A minibinder against a DUF4262 domain-containing protein

We start with a 74-residue minibinder set against a DUF4262 domain-containing protein from Pseudonocardiales.

Starting design: MRRIEYKGATLVVLEFEDHVFVRLAEQDPPLASFVAEEEADDELIERAGDLLLEMAELFGLPPDELWAEYERRR

Target: MDDFDPFAQRSAIDEHDAWLRATIRRYGWALQAVLAGADSPPFVHTVGLTGFDHPELILFNTEQATAATVLNQLGELVRAGRRLRPGDRIETGPGPVRLLHLPRSDPWMFAANDFYREPGEPPVPALLVVPEDELAVIDGPEMGCRYCN

Structure prediction before any mutation:
């Protein structure tokens, strides 16, 4: 607690919350791009699809502007009433993607869980979005990570 | 909260105990933010700013222009 100015921290929290709430109200969802860490991949994820009674979406390891484009297109389908499910294949402008179940959203989607959940509630549901050409690379003969656990 | 001029835009930098948010101060539509578990040094600002500006240009276009612009930037 003593490491931070309490008024500065409160102001930053309030500013972020206001921006996120305004974005979701105005557009339906926000995107958060998270930079790569030392041992973590970069990713982009949605915050707001929970308000449509739909899982949030996350996409790892793809160039982040491309990932954001894919996620926005999927979000528009959700806004239009589409229910994306694990196993679905969806054409997007950058290319086809596959939807997979994401077992736990809380290690990745801090903002979404903070926005939609009280302590002790199950994490928001989420789907992993995987570009299909990345699945083909994973299934390639020399790099069969799909069969690695 | 910090406000930083970057390539003709104003960035809002919000520093938290274990991460940093960076966003455009004026983004319409306000679709994106940037989060990192790093200090807000010049290198982070450059990475965050470039990404946010790229996303903002793409997201601000009408749908038919968005596809053309995306193809030009690939």
């Amino acid at each position: 607690m003593d490491d931070f100015d309490p008024f500065a921290q409160r102001s930053a929290i309030d500013e972020h919350d206001a921006w996120l709430r305004a974005t979701i109200r105005r557009y339906g969802w926000a995107l958060q791009a998270v930079l790569a860490g030392a041992d973590s991949p970069p990713f982009v994820h949605t915050v707001g699809l929970t308000g449509f009674d739909h899982p949030e979406l996350i996409l790892f390891n793809t160039e982040q502007a491309t990932a954001a484009t894919v996620l926005n297109q999927l979000g528009e389908l959700v806004r239009a009433g589409r229910r994306l499910r694990p196993g679905d294949r969806i054409e997007t402008g950058p290319g086809p993607v596959r939807l997979l179940h994401l077992p736990r959203s809380d290690p990745w989607m801090f903002a979404a869980n903070d926005f939609y959940r009280e302590p002790g509630e199950p994490p928001v549901p989420a789907l992993l979005v995987v570009p299909e050409d990345e699945l083909a690379v994973i299934d390639g003969p020399e790099m069969g990570c799909r069969y690695c656990n | 909260m910090r406000r930083i001029e970057y390539k003709g835009a104003t960035l809002v930098v919000l520093e938290f105990e274990d991460h940093v948010f960076v966003r455009l101060a004026e983004q319409d539509p306000p679709l994106a933010s940037f989060v990192a578990e790093e200090e807000a040094d010049d290198e982070l600002i450059e990475r965050a700013g470039d990404l946010l500006l790229e996303m903002a240009e793409l997201f601000g276009l009408p749908p038919d222009e968005l596809w053309a612009e995306y193809e030009r930037r690939r």

Every structure and binding outcome here comes from computation, not measurement.

The binder's fourth strand pairs, backbone to backbone, with target L31, A33 and L35. Its second and third strands lie against the target helix bearing E15, H16 and W19, while its helices cover the region around target A65 and P94. Each trial makes one swap in the reference, the best design so far.

Q: Binder L14, on the second strand, rests against target A12, E15 and H16. Does L14I weaken or strengthen the association?

A: Weakens it, by prediction. No reliable placement emerges; perhaps branching near the backbone fits this helix face poorly.

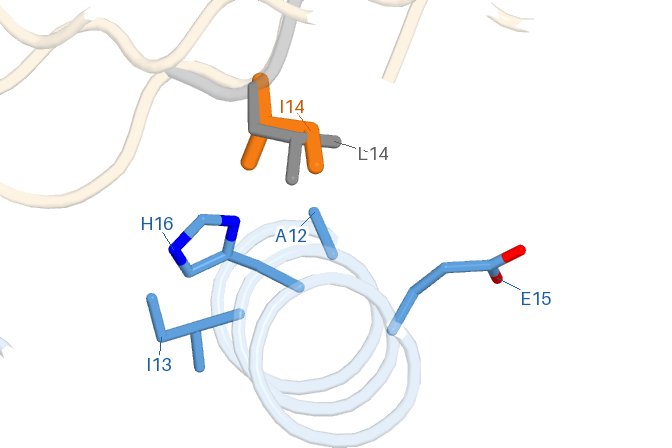
L14I, with the old side chain gray, the new one orange, and target A12, I13, E15 and H16 blue. These views use one predicted model apiece and draw its polar contacts as dashes; the text goes by what most predictions agree on, which may be fewer bonds.

Q: Binder V35 touches target Q32 and pairs with the backbone of target A33 and L35. Should we worry about V35L?

A: Yes, binding is predicted to worsen. The pose becomes uncertain. Valine favors strands more than leucine does, which may support the pairing.

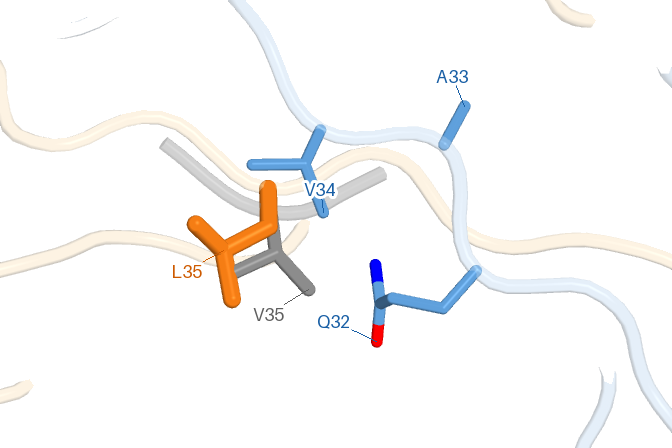
V35L beside target Q32, A33 and V34.

Q: Binder L31, in a loop, touches target Y27 and shares a backbone hydrogen bond with the target's own L31. With L31P, which way would binding move?

A: Probably nowhere; the prediction stays flat and the reference stands. Proline keeps that bond and meets target W19 and T23 instead, while binder Y70 loses its hydrogen bond to target T66. The changes may cancel.

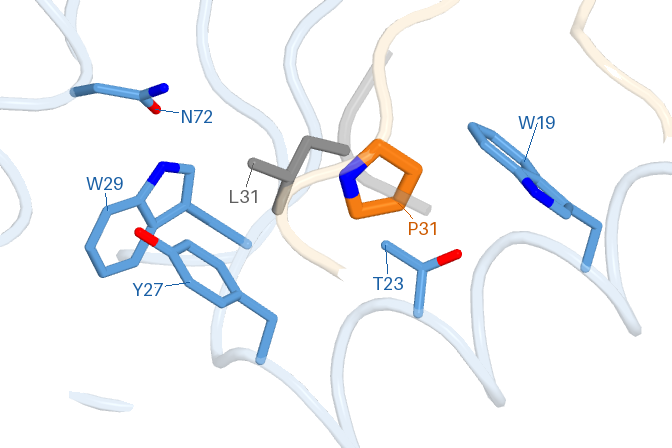
L31P among target W19, T23, Y27, W29 and N72.

Q: Binder L51, on the first helix, lies against target Q64 and A65. Does L51Y loosen or tighten binding?

A: Loosens it, as modelled. The complex cannot be placed with confidence, possibly because the ring needs too much room.

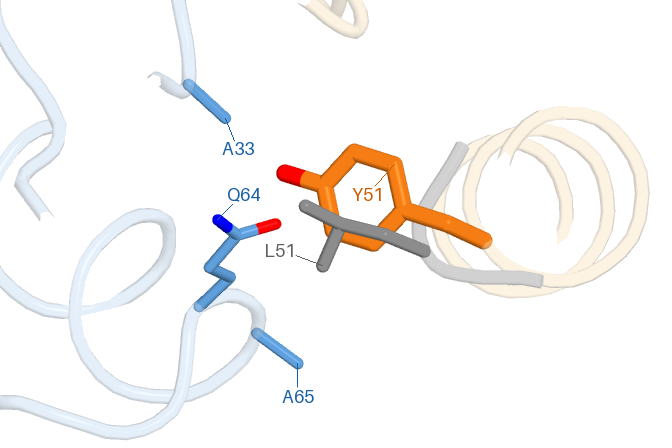
L51Y near target A33, Q64 and A65.

Q: The backbone of binder loop residue P30 hydrogen-bonds to target T23. Might P30E harm binding?

A: Yes, it is expected to suffer. No dependable pose results. Proline's stiffness may hold this loop in shape.

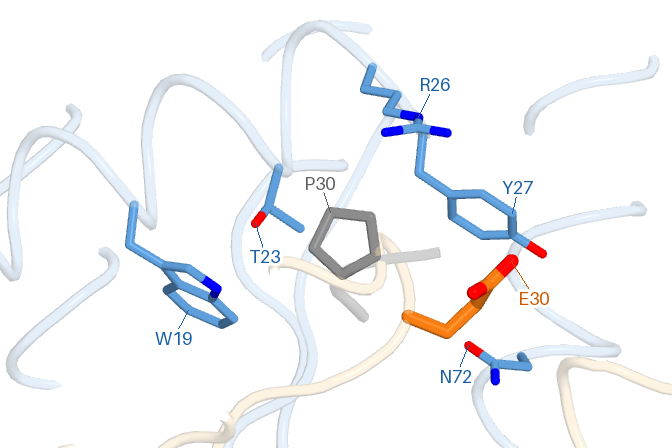
P30E overlaid on the earlier design's pose, near target W19, T23, R26 and Y27.

Q: Binder S33 touches target W19 and pairs with target L31 and A33. Suppose the reference acquires S33Y: where does binding go?

A: Downward, the prediction says. The arrangement is left in doubt, and tyrosine plausibly crowds the paired strands.

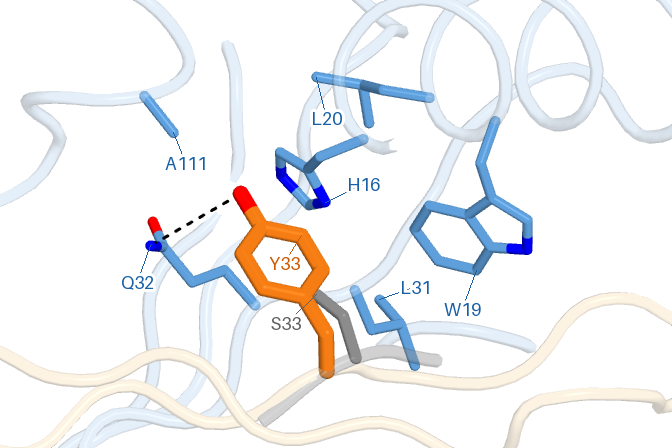
S33Y among target H16, W19, L31 and Q32.

Q: Binder F16 reaches from a loop to target A12 and I13. Does F16V weaken or strengthen the association?

A: It is predicted to weaken it. There is no trustworthy pose, but valine may be too short to cover this nonpolar patch.

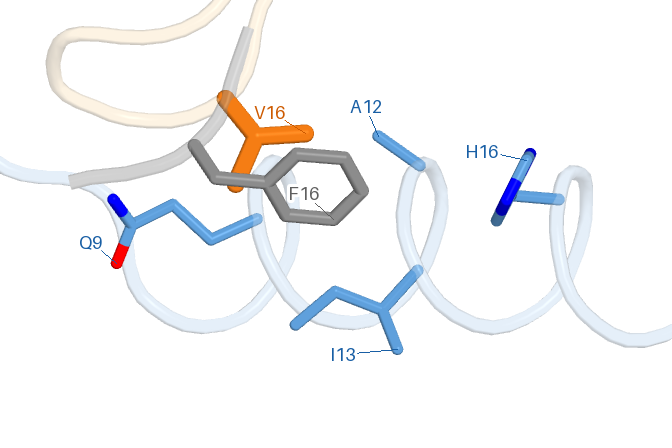
F16V facing target Q9, A12, I13 and H16.

Q: Binder F21, on the third strand, leans on target H16. Is F21R cause for concern?

A: No, predicted binding improves, and this becomes the reference. Arginine stays against H16 and adds a hydrogen bond to target Q32. Binder M55 gains target Q64, while binder L31 leaves target Y27. A long chain with a polar tip seems to suit these polar neighbors.

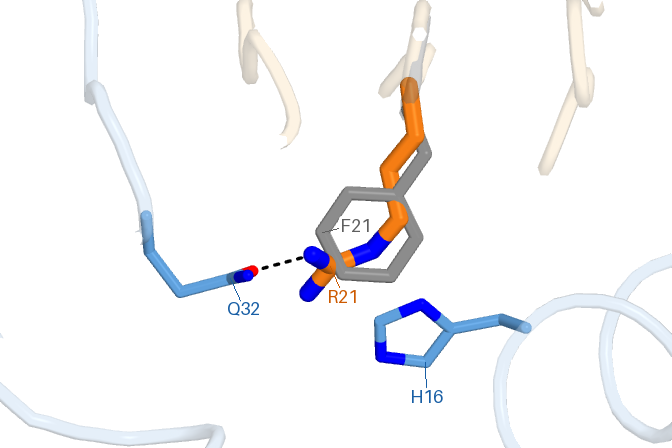
F21R with target H16 and Q32.

Q: Binder F34, on the fourth strand, contacts target L35. Which direction would F34Y take binding?

A: Downward, by computation. Tyrosine still meets L35, and binder P30 and L31 regain their starting contacts. However, binder D28 loses a hydrogen bond to target Y27, and binder A32 and F59 leave target L31 and N72, respectively. Accommodating the hydroxyl may shift the interface.

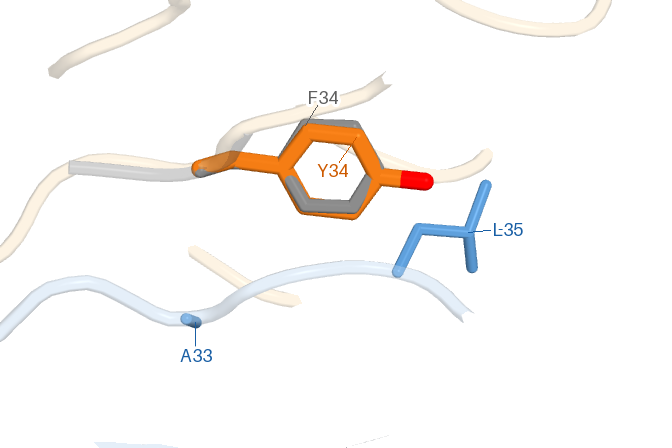
F34Y beside target A33 and L35.

Q: Binder loop residue Q27 hydrogen-bonds through its backbone to target Y27. Does Q27Y help or hinder binding?

A: Hinders it, in the prediction. The new tyrosine finds no lasting partner, and binder D28 loses its bond to target Y27, suggesting a less well anchored loop.

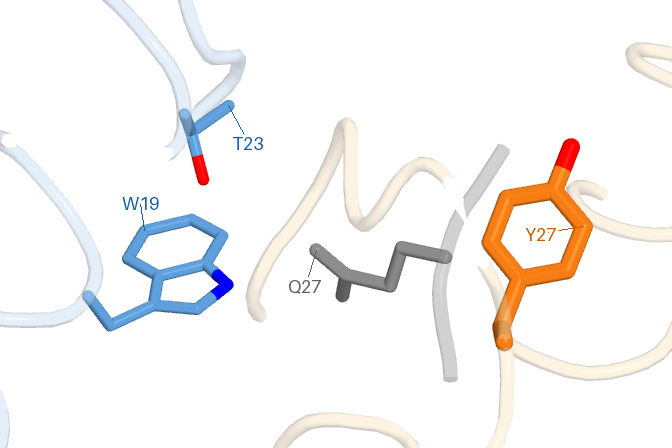
Q27Y with target W19 and T23.

Q: Binder L44, on the first helix, only grazes target L35. Should L44R worry us?

A: Yes, predicted binding is far worse. Arginine hydrogen-bonds to the backbone of target A36, but binder R21 switches its bond from target Q32 to H16, and binder A32 and A36 lose target L31 and L35, respectively. The new bond may come at the expense of the strand's fit.

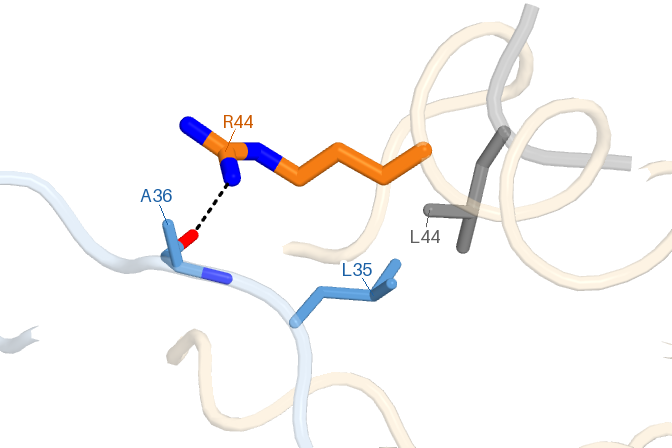
L44R near target L35 and A36.

Q: Binder F16 still covers target A12 and I13. With F16I, where would binding head?

A: Steeply downward, as modelled, with no convincing pose. Taken with valine, this suggests that a branched aliphatic chain cannot replace the broad ring.

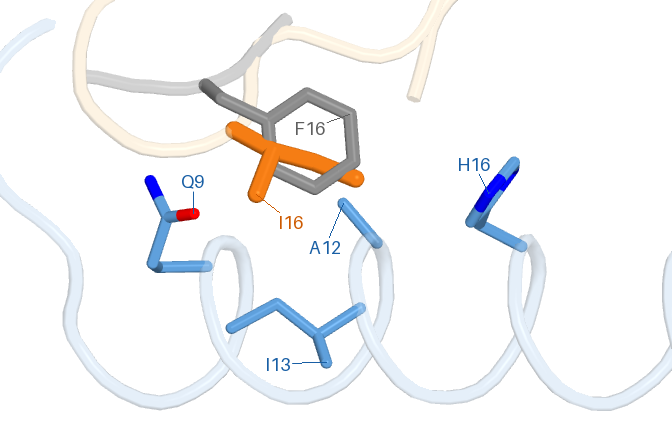
F16I facing target Q9, A12, I13 and H16.

Q: Binder A36, on the fourth strand, sits against target L35. Does A36Y weaken or strengthen the association?

A: Greatly weakens it, by prediction. The binder's placement becomes unreliable; there may be room only for a small side chain.

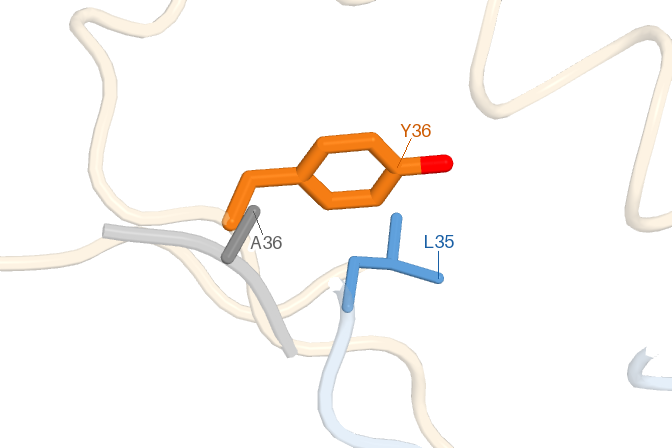
A36Y beside target L35.

Q: In the present reference, binder P30 rests on target Y27. Is P30E a risk in this setting?

A: Yes, computed binding falls sharply. Again no clear pose emerges, consistent with a loop that needs proline's ring or tolerates the charge poorly.

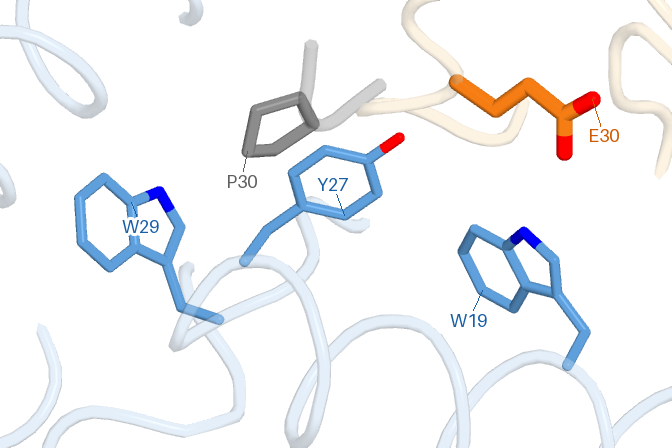
P30E overlaid on the earlier design's pose, near target W19, Y27 and W29.

Q: Next door, binder P29 just brushes target Y27. Which way would P29G move binding?

A: Far downward, the prediction says. Glycine's backbone bonds to Y27 and binder R21 bonds to target H16, but binder D28 loses its bond to Y27 and binder M55 leaves target Q64. Added flexibility may outweigh the new bonds.

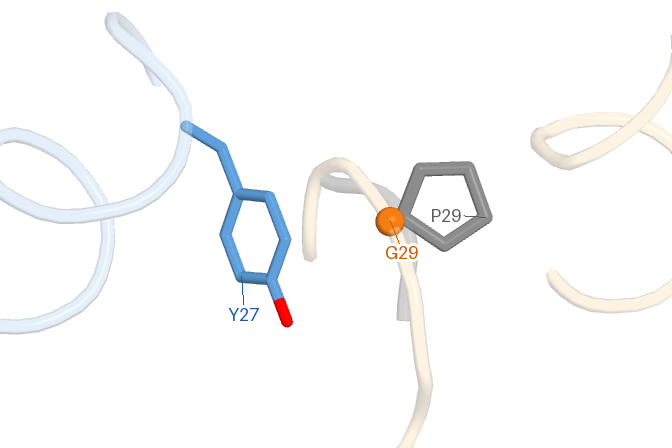
P29G beside target Y27.

Q: Binder A32, just before the fourth strand, touches target L31. Does A32P loosen or tighten binding?

A: Tightens it, as modelled, giving a new reference. Proline meets target L31, A33 and A68. Binder R21 bonds to target H16 and binder F34 gains target A33 and Q64, although the binder's first helix loses contacts with target A65 and A68. The ring probably fills space while steadying the entry to the strand.

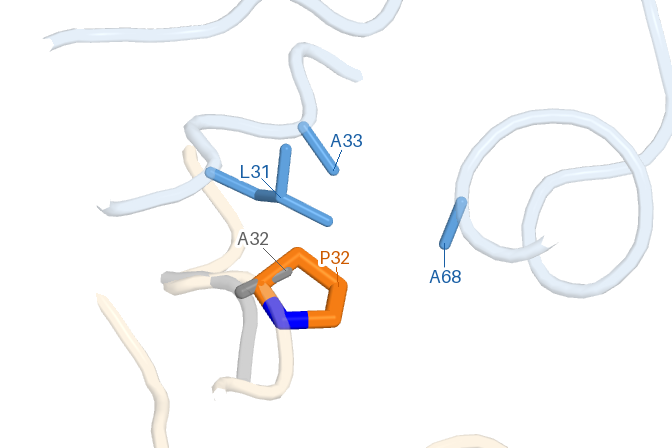
A32P among target L31, A33 and A68.

Q: Binder F34 now lies against target A33 and Q64. Should we fear F34I?

A: No, predicted binding improves greatly, and the swap joins the reference. Isoleucine settles against target L35, binder Y70 hydrogen-bonds to target T66, and binder R21 loses its bond to target H16. A compact, strand-favoring side chain may fit better than either aromatic ring.

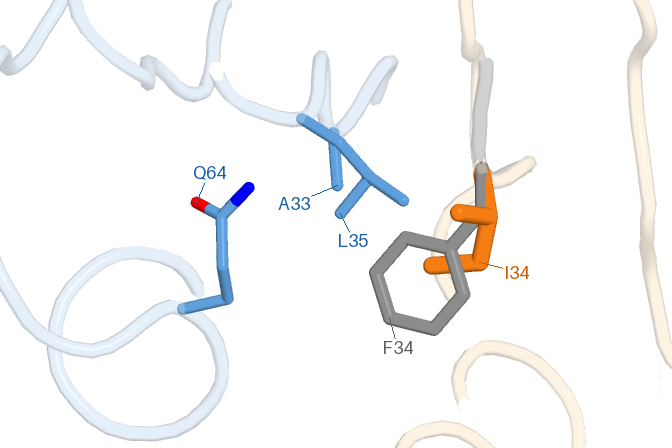
F34I with target A33, L35 and Q64.

Q: Binder L31 now only skims target W19. If the reference acquires L31I, where does binding go?

A: Probably nowhere; it is predicted to stay about level, so leucine remains. Isoleucine also skims W19, while binder P30 gains target W29 and N72, and binder P32 gains target A33. As with proline earlier, the position seems tolerant; the added contacts bring no evident benefit.

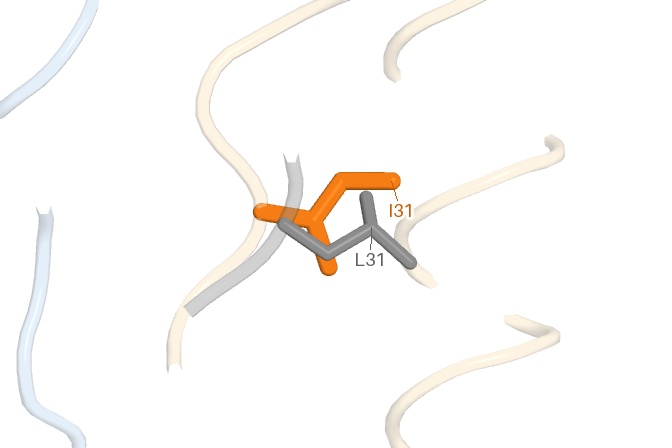
L31I, with no target residue close enough to be drawn.

The best design carries F21R, A32P and F34I. It is predicted to bind far better than the start, with a confidently modelled interface.

Final design: MRRIEYKGATLVVLEFEDHVRVRLAEQDPPLPSIVAEEEADDELIERAGDLLLEMAELFGLPPDELWAEYERRR

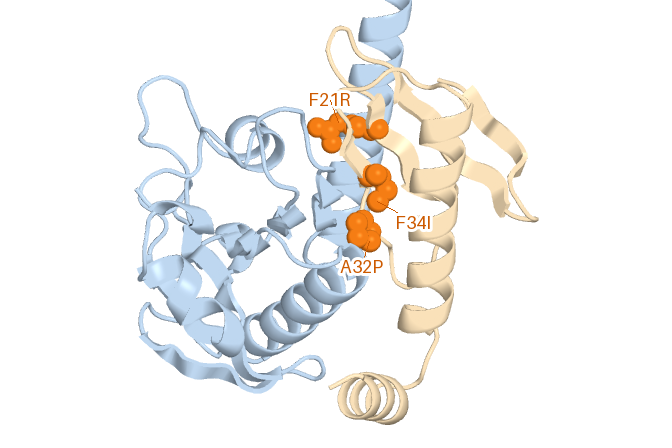
The final complex, with the target pale blue, the binder pale orange, and the side chains changed by F21R, A32P and F34I as orange spheres.

What, then, does this target want? The predictions favor a binder strand whose positions 33 and 35 pair with the backbone of target L31, A33 and L35. Along that stretch of the binder they favor proline at 32, small serine at 33, branched isoleucine and valine at 34 and 35, and small alanine at 36.

Against the neighboring target helix, they favor binder leucine at 14, an aromatic ring at 16, and arginine at 21, which reaches both target H16 and Q32. Binder prolines 29 and 30 appear to brace their loop, while position 31 allows some variety. The modelled interface also includes salt bridges from binder R23 and D28 to target E15 and R26, and binder W67 and Y70 near target G93, though no trial tests those positions.

The predictions argue against tyrosine at binder positions 27, 33, 34, 36 and 51, arginine at 44, glycine at 29 and glutamate at 30. They also disfavor valine or isoleucine at 16, and even swaps as mild as L14I and V35L: on this surface, a side chain's shape seems to matter as much as its being nonpolar.